Tuning an antibody against a bacterial zinc transporter

The target is a bacterial zinc transporter, possibly just one domain of it: MSEKSTIEKLQILLPHWVEHNNNHEAEFSKWAEAAGQAGEKSLAELLNKAVASMAATDAILKEALKLVGGPGKEHHHHHHHGHDHDHDHHHN

The starting antibody Fv, with each chain numbered sequentially, is: VH: EVQLVQSGAEVKKPGSSVKVSCKASGGTFSTSVISWVRQAPGQGLEWMGAIIPGLDMTNYAQKFQGRVTITADESTSTAYMELSSLRSEDTAVYYCARLILRGELVTYWGQGTLVTVSS VL: NFMLTQPHSVSESPGKTVTISCTRSSGSISEIYVQWYQQRPGSAPTTVIYEDSKRPSGVPDRFSGSIDSSSNSASLTISGLKTEDEADYYCQSTIISELIAVFGGGTKLTVL

Here is the predicted structure of the unmutated complex.
């Protein structure tokens, strides 16, 4: 198993971090809506601001991805199918 | 279904101010970059500045620093651009352009607002 | 801090292929995302390419975008030219970390 360089690792990690952040943003947005419906306007506003901050962060991470040469090439040469643990049913 | 609808054309006198509105629909307004871009007759597109409404974060092109103010109202999903101390060379079509920060980073354009500055 | 330079005009016959260049003055074109806009006379711009080479829904696949590090340029290529492709074309990049946008000067495409 060859050791990936820092750049090669970031080419894989950056897209995963953005995707992970998208999941958190969706949850924060749902709870911001629920907080607003419960009359907690200041709480909803803070949760929505957190969503906006994360969205800007995701775009900056995409700029970082451009600097490292784009997303990493994930080759499944050993078995070529990615059947290992790829069952990510995010909301069920 | 992402749409940007701008306010109507305006005729202004030199030395006055103009405020153009841009109402966005579709997608999340607070997680957008809203840019203002103008185009003088027969000329190219000139970036004036931008806002991220959810962060109330702005930046302006140096040429317009001190004359332009960009704001947003999240409750109405509307961005505004105000240009002060108008001159005849400010006669242009003013566009808003929206980049949604989540998902596809595609820019959507408003229909444009003609501002004519004449004495 | 950088400029995007385009030819002032290009022309080509219907059915042929045209390429419009967009050269970055300082820094690497490979380090930014490039958009292309089409503007027909009297109309607002519309996006034909984003993120260097991606097409929005509804943009025909005869429009393509590319990056060339050796010439430090982006390119918009339009194959199978049609008379309705006659328009002004702008390259552009937004640097979100700095909240700035840089536009090319525009290229008038004439279809003869």
């Amino acid at each position: 198993m060859s050791e990936k360089s820092t750049i090669e690792k970031l080419q894989i990690l950056l897209p995963h971090w953005v995707e992970h952040n998208n999941n958190h943003e969706a949850e924060f947005s749902k709870w911001a809506e629920a907080a607003g419906q419960a009359g907690e306007k200041s709480l909803a506003e803070l949760l929505n601001k957190a969503v906006a901050s994360m969205a800007a962060t995701d775009a900056i991470l995409k700029e970082a991805l451009k600097l490292v040469g784009g997303p990493g090439k994930e080759h499944h040469h050993h078995h070529h199918h990615g059947h290992d643990h790829d069952h990510d049913h995010h909301h069920n | 279904e992402v749409q940007l609808v701008q306010s109507g054309a305006e005729v202004k006198k030199p030395g006055s101010s103009v405020k153009v509105s841009c109402k966005a629909s579709g997608g999340t307004f607070s997680t957008s970059v809203i840019s203002w871009v103008r185009q003088a007759p027969g000329q190219g597109l000139e970036w004036m500045g931008a806002i991220i409404p959810g962060l109330d974060m702005t930046n302006y092109a140096q040429k317009f620093q001190g004359r332009v103010t960009i704001t947003a109202d999240e409750s109405t999903s509307t961005a505004y651009m105000e240009l002060s101390s108008l001159r005849s060379e400010d006669t242009a079509v003013y566009y808003c352009a929206r980049l949604i920060l989540r998902g596809e980073l595609v820019t959507y354009w408003g229909q444009g607002t003609l501002v004519t500055v004449s004495s | 801090n950088f400029m995007l330079t385009q030819p002032h005009s290009v022309s080509e016959s219907p059915g042929k292929t045209v390429t419009i260049s967009c050269t970055r003055s300082s820094g690497s074109i490979s380090e930014i995302y490039v958009q292309w806009y089409q503007q027909r006379p009297g109309s607002a711009p519309t996006t034909v390419i984003y993120e260097d080479s991606k097409r929005p829904s509804g943009v025909p696949d005869r429009f393509s975008g590319s990056i060339d590090s050796s010439s430090n340029s982006a390119s918009l290529t339009i194959s199978g030219l049609k008379t309705e492709d006659e328009a002004d074309y702008y390259c552009q990049s937004t640097i979100i970390s700095e909240l700035i946008a840089v536009f090319g000067g525009g290229t008038k495409l004439t279809v003869l």

All structures and mutation effects described here are computed predictions, not measurements.

The first trial makes the light-chain mutations Glu31Lys, Ile95Lys and Ala101Gly. Glu31 rests against target Leu67, Ile95 grazes target Glu63, and Ala101 has no lasting contact. The modelled interaction gets stronger, and this design becomes the parent, the running best on which new mutations are made. The new residues touch just what the old ones did, so contacts don't explain the gain. Extra positive charge near target Glu63 may help, but no single mutation can take the credit.

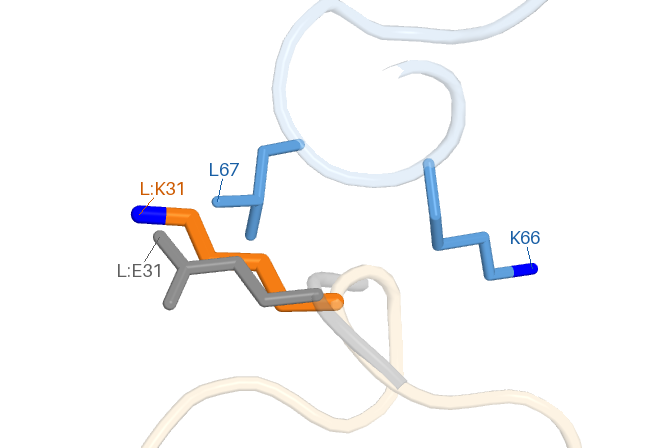
Light-chain Glu31Lys beside target Lys66 and Leu67, with the old side chain in gray, the new in orange and target residues in blue. Each close-up shows one of several predicted models, with close polar atoms joined by dashes; the text counts only contacts that most of the models share.

Next come heavy-chain Leu55Glu and light-chain Ile96Arg. Leu55 lies against target Ala52 and Ser53, while Ile96 touches target Ala59 and hydrogen-bonds through its backbone to Glu63. Predicted affinity falls sharply, and the parent stays. Glu55 finds no stable contact, and Arg96 keeps the backbone bond but moves onto target Ile60. Heavy-chain Arg102 also loses its bond to target Asn22. Charged side chains may be a poor match for these small, largely nonpolar patches.

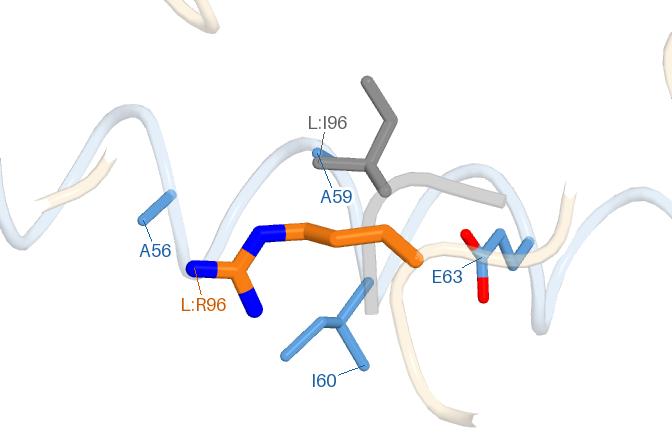
Light-chain Ile96Arg with target Ala56, Ala59, Ile60 and Glu63.

Heavy-chain Leu101Tyr is then combined with light-chain Lys31Arg and Ser97Tyr. Leu101 covers target Ala55 and Ala56, Lys31 meets target Leu67, and Ser97 touches target Ile60 while hydrogen-bonding to Glu63. The set is predicted to be severely damaging. The antibody can no longer be placed reliably on the target, so the new contacts are unknown. One possibility is that the tyrosines are too bulky to sit so close to the helix.

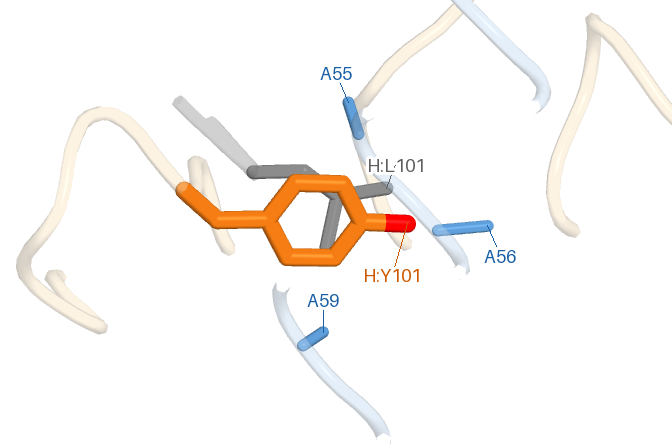
Heavy-chain Leu101Tyr with target Ala55, Ala56 and Ala59.

The fourth trial brings heavy-chain Arg102Tyr and Leu105Trp together with light-chain Tyr33Gln. Arg102 forms a salt bridge with target Glu25, bonds to the backbone of target Asn22 and leans on Ala55. Leu105 touches target Lys62, and Tyr33 bonds to that lysine's backbone while lying against it and Lys66. The modelled interface deteriorates badly. Tyr102 only brushes Glu25 and Gln33 keeps only Lys66, although Trp105 adds target Ala59. The lost polar bonds probably outweigh the added packing.

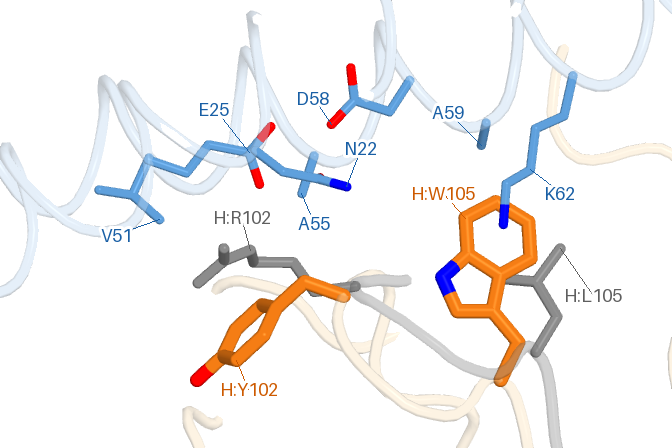
Heavy-chain Arg102Tyr and Leu105Trp with target residues including Asn22, Glu25, Ala59 and Lys62.

Heavy-chain Leu55Ile follows, with light-chain Lys31Val and Tyr33Phe. On the target, Leu55 touches Ala52 and Ser53, Lys31 touches Leu67, and Tyr33 engages Lys62 and Lys66. By the model, this variant is less likely to bind. The packing survives, and Phe33 even reaches target Glu63, but without a hydroxyl it cannot bond to the Lys62 backbone. That is a plausible cause, though the other mutations may contribute.

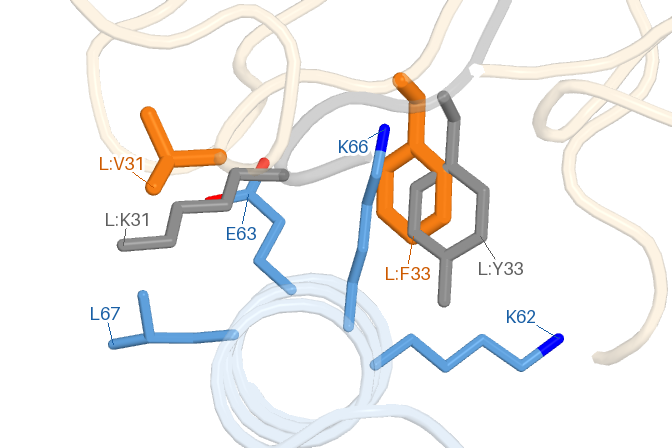
Light-chain Tyr33Phe and Lys31Val with target Lys62, Glu63, Lys66 and Leu67.

Heavy-chain Ile100Asp changes a CDR-H3 residue that makes no consistent contact with the target. Predicted affinity rises, and the mutation joins the parent. Asp100 has no consistent contact either, so any explanation is indirect: it might influence the loop's shape or the local charge.

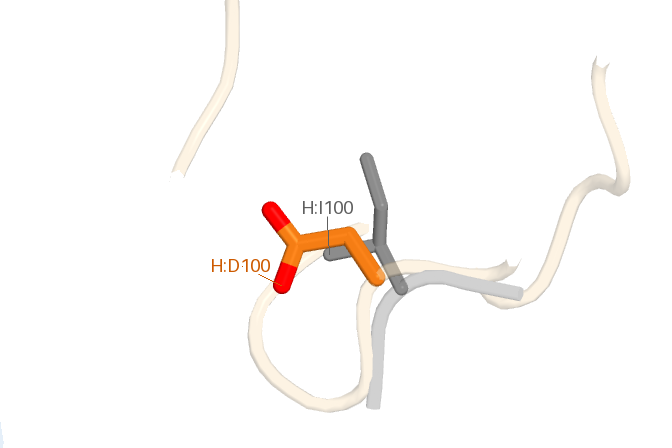
Heavy-chain Ile100Asp, with no target residue near enough to show.

The seventh trial makes light-chain Ile32Gln, Lys95Tyr and Ile96Trp. Ile32 and Lys95 skim target Lys66 and Glu63 respectively, and Ile96 sits on target Ala59 with its backbone bonded to Glu63. The modelled interaction gets much weaker. Gln32 makes a backbone bond to Lys66 and Tyr95 still skims Glu63, while Trp96 keeps its backbone bond but loses Ala59. A poorly fitting tryptophan or the loss of positive charge could be responsible.

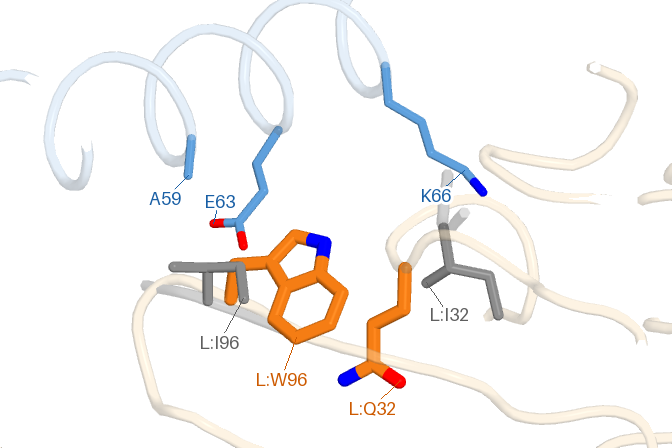
Light-chain Ile96Trp and Ile32Gln with target Ala59, Glu63 and Lys66.

Heavy-chain Ser30Gly and Leu105Asp alter residues that, in this parent, only lightly touch target Ala52 and Lys62 respectively. The pair is predicted to be advantageous, and both are carried forward. Gly30 remains in marginal contact, whereas Asp105 forms a salt bridge with Lys62. Giving that lysine an oppositely charged partner is the likeliest source of the gain, although the glycine's share cannot be separated out.

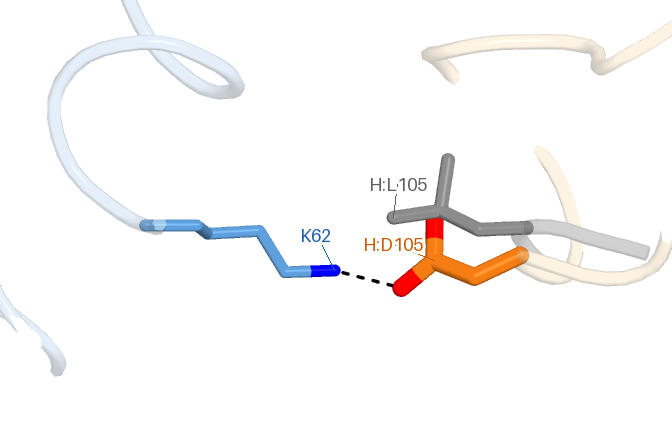
Heavy-chain Leu105Asp with target Lys62.

Heavy-chain Arg102Lys is tried alongside light-chain Ile32Thr and Lys95Phe. Arg102 holds target Asn22, Glu25 and Ala55, the Ile32 backbone bonds to target Lys66, and Lys95 grazes target Glu63. Predicted affinity falls. Lys102 preserves the salt bridge and bonds to Asn22, though no longer to its backbone, and the light-chain contacts persist, but the antibody shifts on the target. Lysine may not reproduce the geometry of arginine's flat, branched tip, or the charge removed at light-chain position 95 may matter.

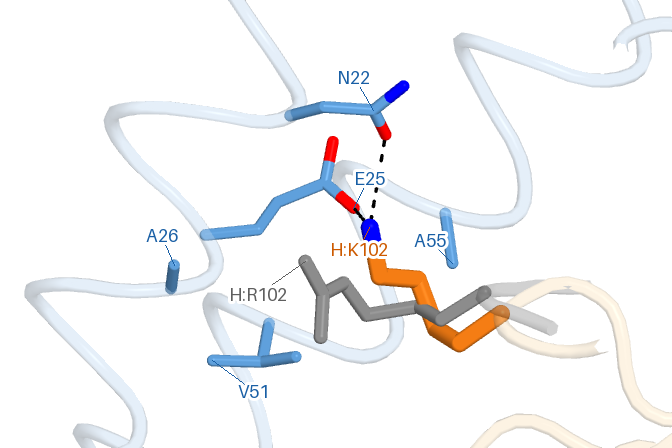
Heavy-chain Arg102Lys with target residues including Asn22, Glu25 and Ala55.

The tenth trial pairs heavy-chain Thr28Ser and Val106Ile, at positions without sustained target contact. The mutations are predicted to be tolerated but bring no gain, so the parent is kept. Neither new residue engages the target, which fits conservative swaps away from the contact surface.

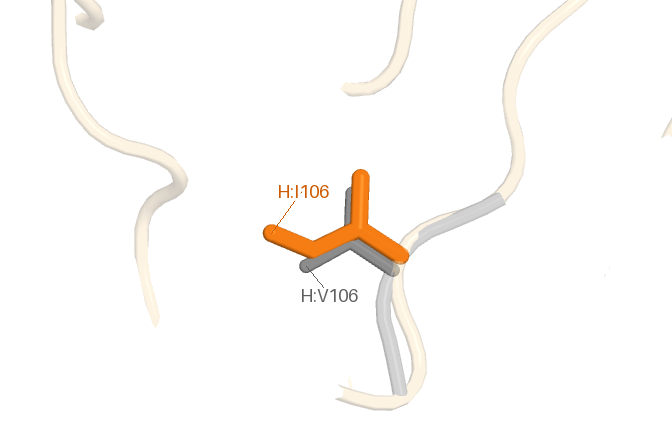
Heavy-chain Val106Ile, with no target residue close enough to draw.

Heavy-chain Leu101Trp and Arg102Leu change neighbors that both touch target Ala55, with Arg102 also bonded to target Asn22 and Glu25. The model makes this design far less likely to bind. Trp101 spreads over target Ala55, Ala56 and Ala59, but Leu102 makes only glancing contacts, and light-chain Ser97 leaves target Ile60. Broader hydrophobic coverage apparently cannot replace the arginine's polar bonds.

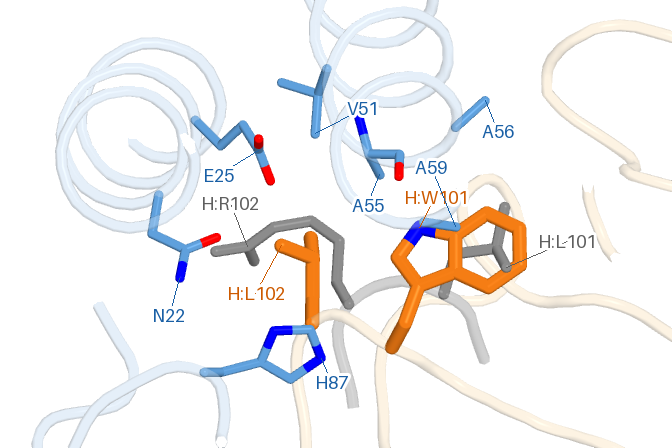
Heavy-chain Arg102Leu and Leu101Trp with target residues including Asn22, Glu25, Ala55 and Ala59.

Heavy-chain Arg102Phe, on its own, replaces the same partner of target Asn22, Glu25 and Ala55. The modelled interface deteriorates. The ring settles against target Glu25, Ala26 and Val51 but forms neither the salt bridge nor the hydrogen bond, and light-chain Ser97 again loses target Ile60. As a lone mutation, this is the clearest sign that the site favors a charged hydrogen-bond donor over nonpolar bulk.

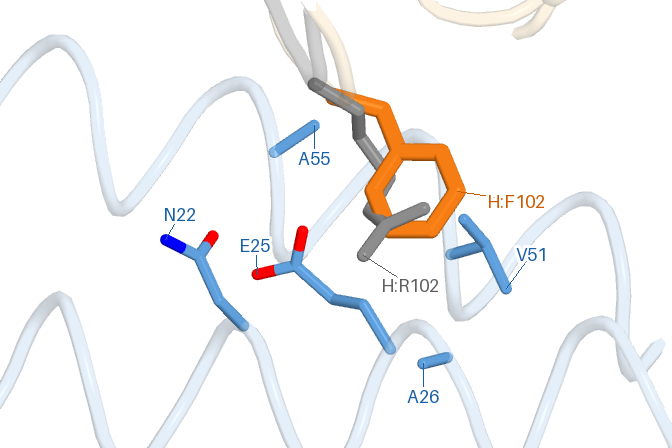
Heavy-chain Arg102Phe with target Asn22, Glu25, Ala26, Val51 and Ala55.

Light-chain Thr94Leu changes a CDR-L3 residue with no regular partner on the target. Predicted affinity holds about level, and the mutation is not kept. Leu94 finds no partner either, and although the antibody's placement shifts, there is no evident cost.

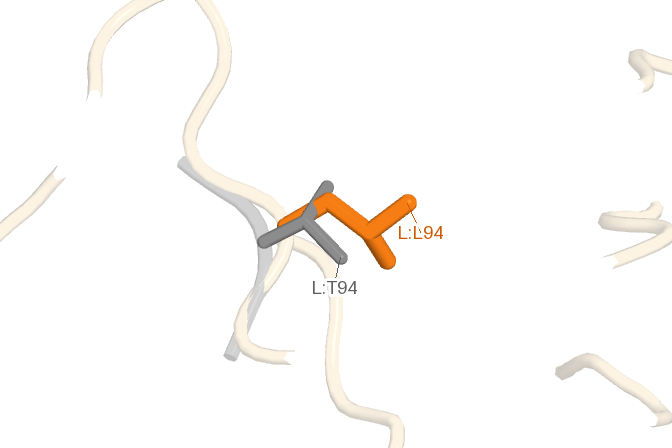
Light-chain Thr94Leu, with no target residue within drawing range.

Heavy-chain Leu55Asn puts a polar side chain where leucine lies on target Ala52 and Ser53. The modelled interaction is about as strong as before, so the parent stands. Asn55 hydrogen-bonds to Ser53 and touches target Lys49, while light-chain Ile32 loses its backbone bond to target Lys66. The new contacts seem to roughly balance those given up.

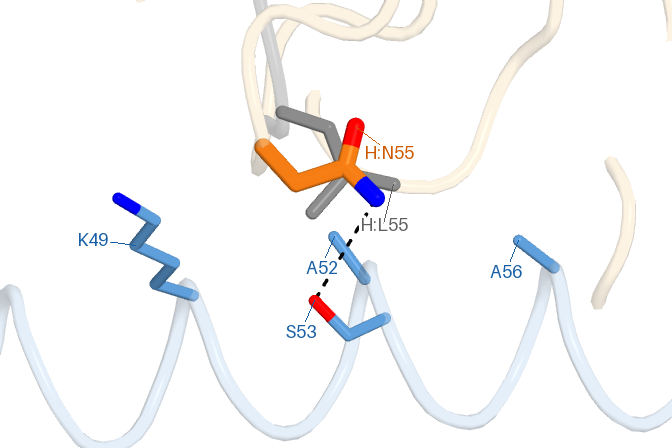
Heavy-chain Leu55Asn with target Lys49, Ala52, Ser53 and Ala56.

The fifteenth trial makes heavy-chain Leu55Tyr and Asp105Ile, replacing the leucine on target Ala52 and Ser53 and the aspartate paired with target Lys62. Predicted affinity falls steeply. Tyr55 retains only Ser53, and Ile105 touches Lys62 without a salt bridge. Losing that charge pair probably hurts, in line with the gain when it appeared, but the large tyrosine may also be at fault.

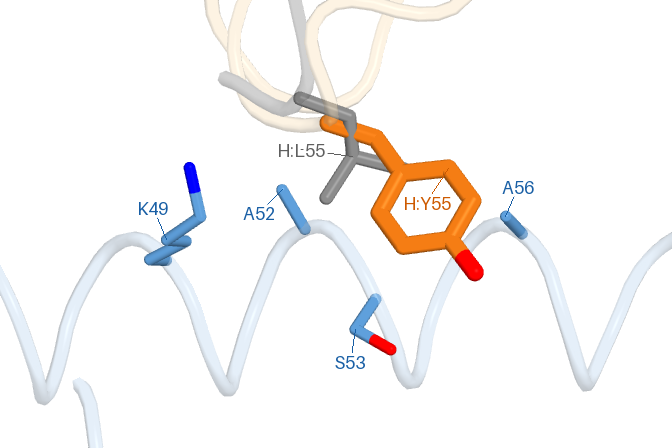
Heavy-chain Leu55Tyr with target Lys49, Ala52, Ser53 and Ala56.

Heavy-chain Val106Ile returns by itself, at a position lacking any persistent target contact. The modelled interface is neither better nor worse to any clear degree, and valine stays. Ile106 likewise remains off the target. Light-chain Ser97 loses its packing against target Ile60, which suggests that this contact is not critical.

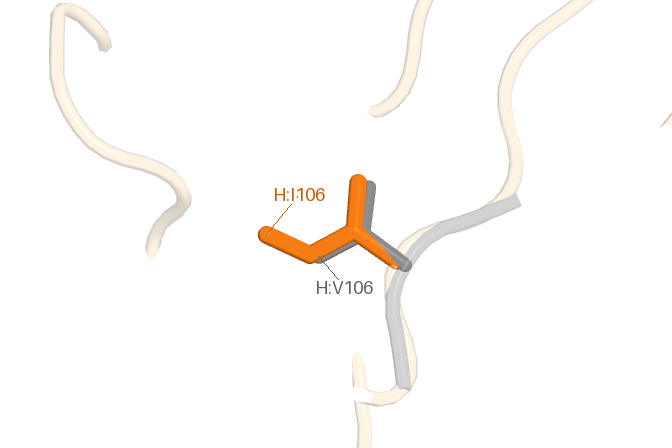
Heavy-chain Val106Ile, too far from the target for any of its residues to be shown.

Heavy-chain Arg102Lys is next combined with light-chain Tyr33Trp and Ile96Tyr. On the target, Arg102 engages Asn22, Glu25 and Ala55, Tyr33 meets Lys62 and Lys66, and Ile96 meets Ala59 and Glu63. The combination is predicted to be highly damaging. The antibody shifts, and Lys102 now touches only target Val51. Trp33 keeps the bond to the Lys62 backbone but packs only against Lys66, and Tyr96 keeps the isoleucine's contacts. Since lysine could bridge to Glu25 earlier, the larger rings may be pushing it out of reach.

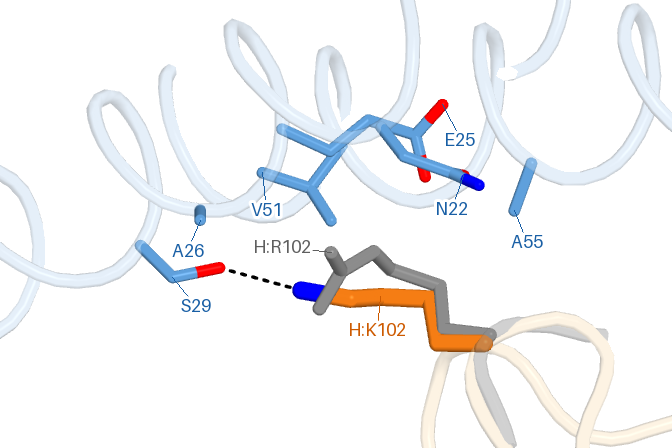
Heavy-chain Arg102Lys with target residues including Asn22, Glu25 and Val51.

The best design is the parent established in the eighth trial, predicted to bind far better than the start. It carries light-chain Glu31Lys, Ile95Lys and Ala101Gly with heavy-chain Ser30Gly, Ile100Asp and Leu105Asp.

Its sequence is: VH: EVQLVQSGAEVKKPGSSVKVSCKASGGTFGTSVISWVRQAPGQGLEWMGAIIPGLDMTNYAQKFQGRVTITADESTSTAYMELSSLRSEDTAVYYCARLDLRGEDVTYWGQGTLVTVSS VL: NFMLTQPHSVSESPGKTVTISCTRSSGSISKIYVQWYQQRPGSAPTTVIYEDSKRPSGVPDRFSGSIDSSSNSASLTISGLKTEDEADYYCQSTKISELIGVFGGGTKLTVL

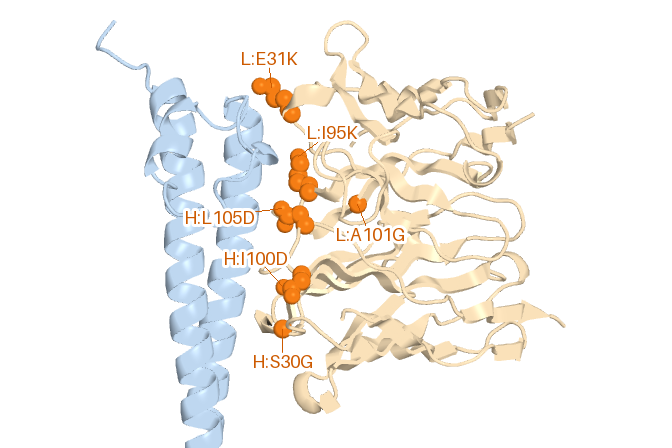
The final complex, with the target in pale blue, the antibody in pale orange and side chains that differ from the start as orange spheres.

The predictions favor a binder that covers this target's alanine-rich helical surface with modestly sized side chains and pairs up the charges around it. In the heavy chain, that means arginine at 102 for target Glu25 and the Asn22 backbone, and aspartate at 105 for target Lys62. Heavy-chain Thr31, Leu55 and Leu101 cover the target's Val51 to Ala55 stretch, with asparagine an acceptable alternative to Leu55.

In the light chain, the favored design pairs Glu51 with target Lys62 and Asp52 with target Lys66. Tyr33 lays its ring against both lysines and offers a hydroxyl to the Lys62 backbone. Light-chain Ile96 and Ser97 fit against target Ala59 and Ile60 while hydrogen-bonding to Glu63. Heavy-chain Asp100 and the light-chain trio from the first trial are also favored, for reasons the contacts don't reveal.

The predictions argue against replacing heavy-chain Arg102, and against trading salt bridges or hydrogen bonds for nonpolar bulk. Every trial that put a new aromatic residue at the interface fared worse in the model, as did the one that placed charges at heavy-chain 55 and light-chain 96. Most of those mutations came in groups, however, so the pattern is firmer than the verdict on any one of them.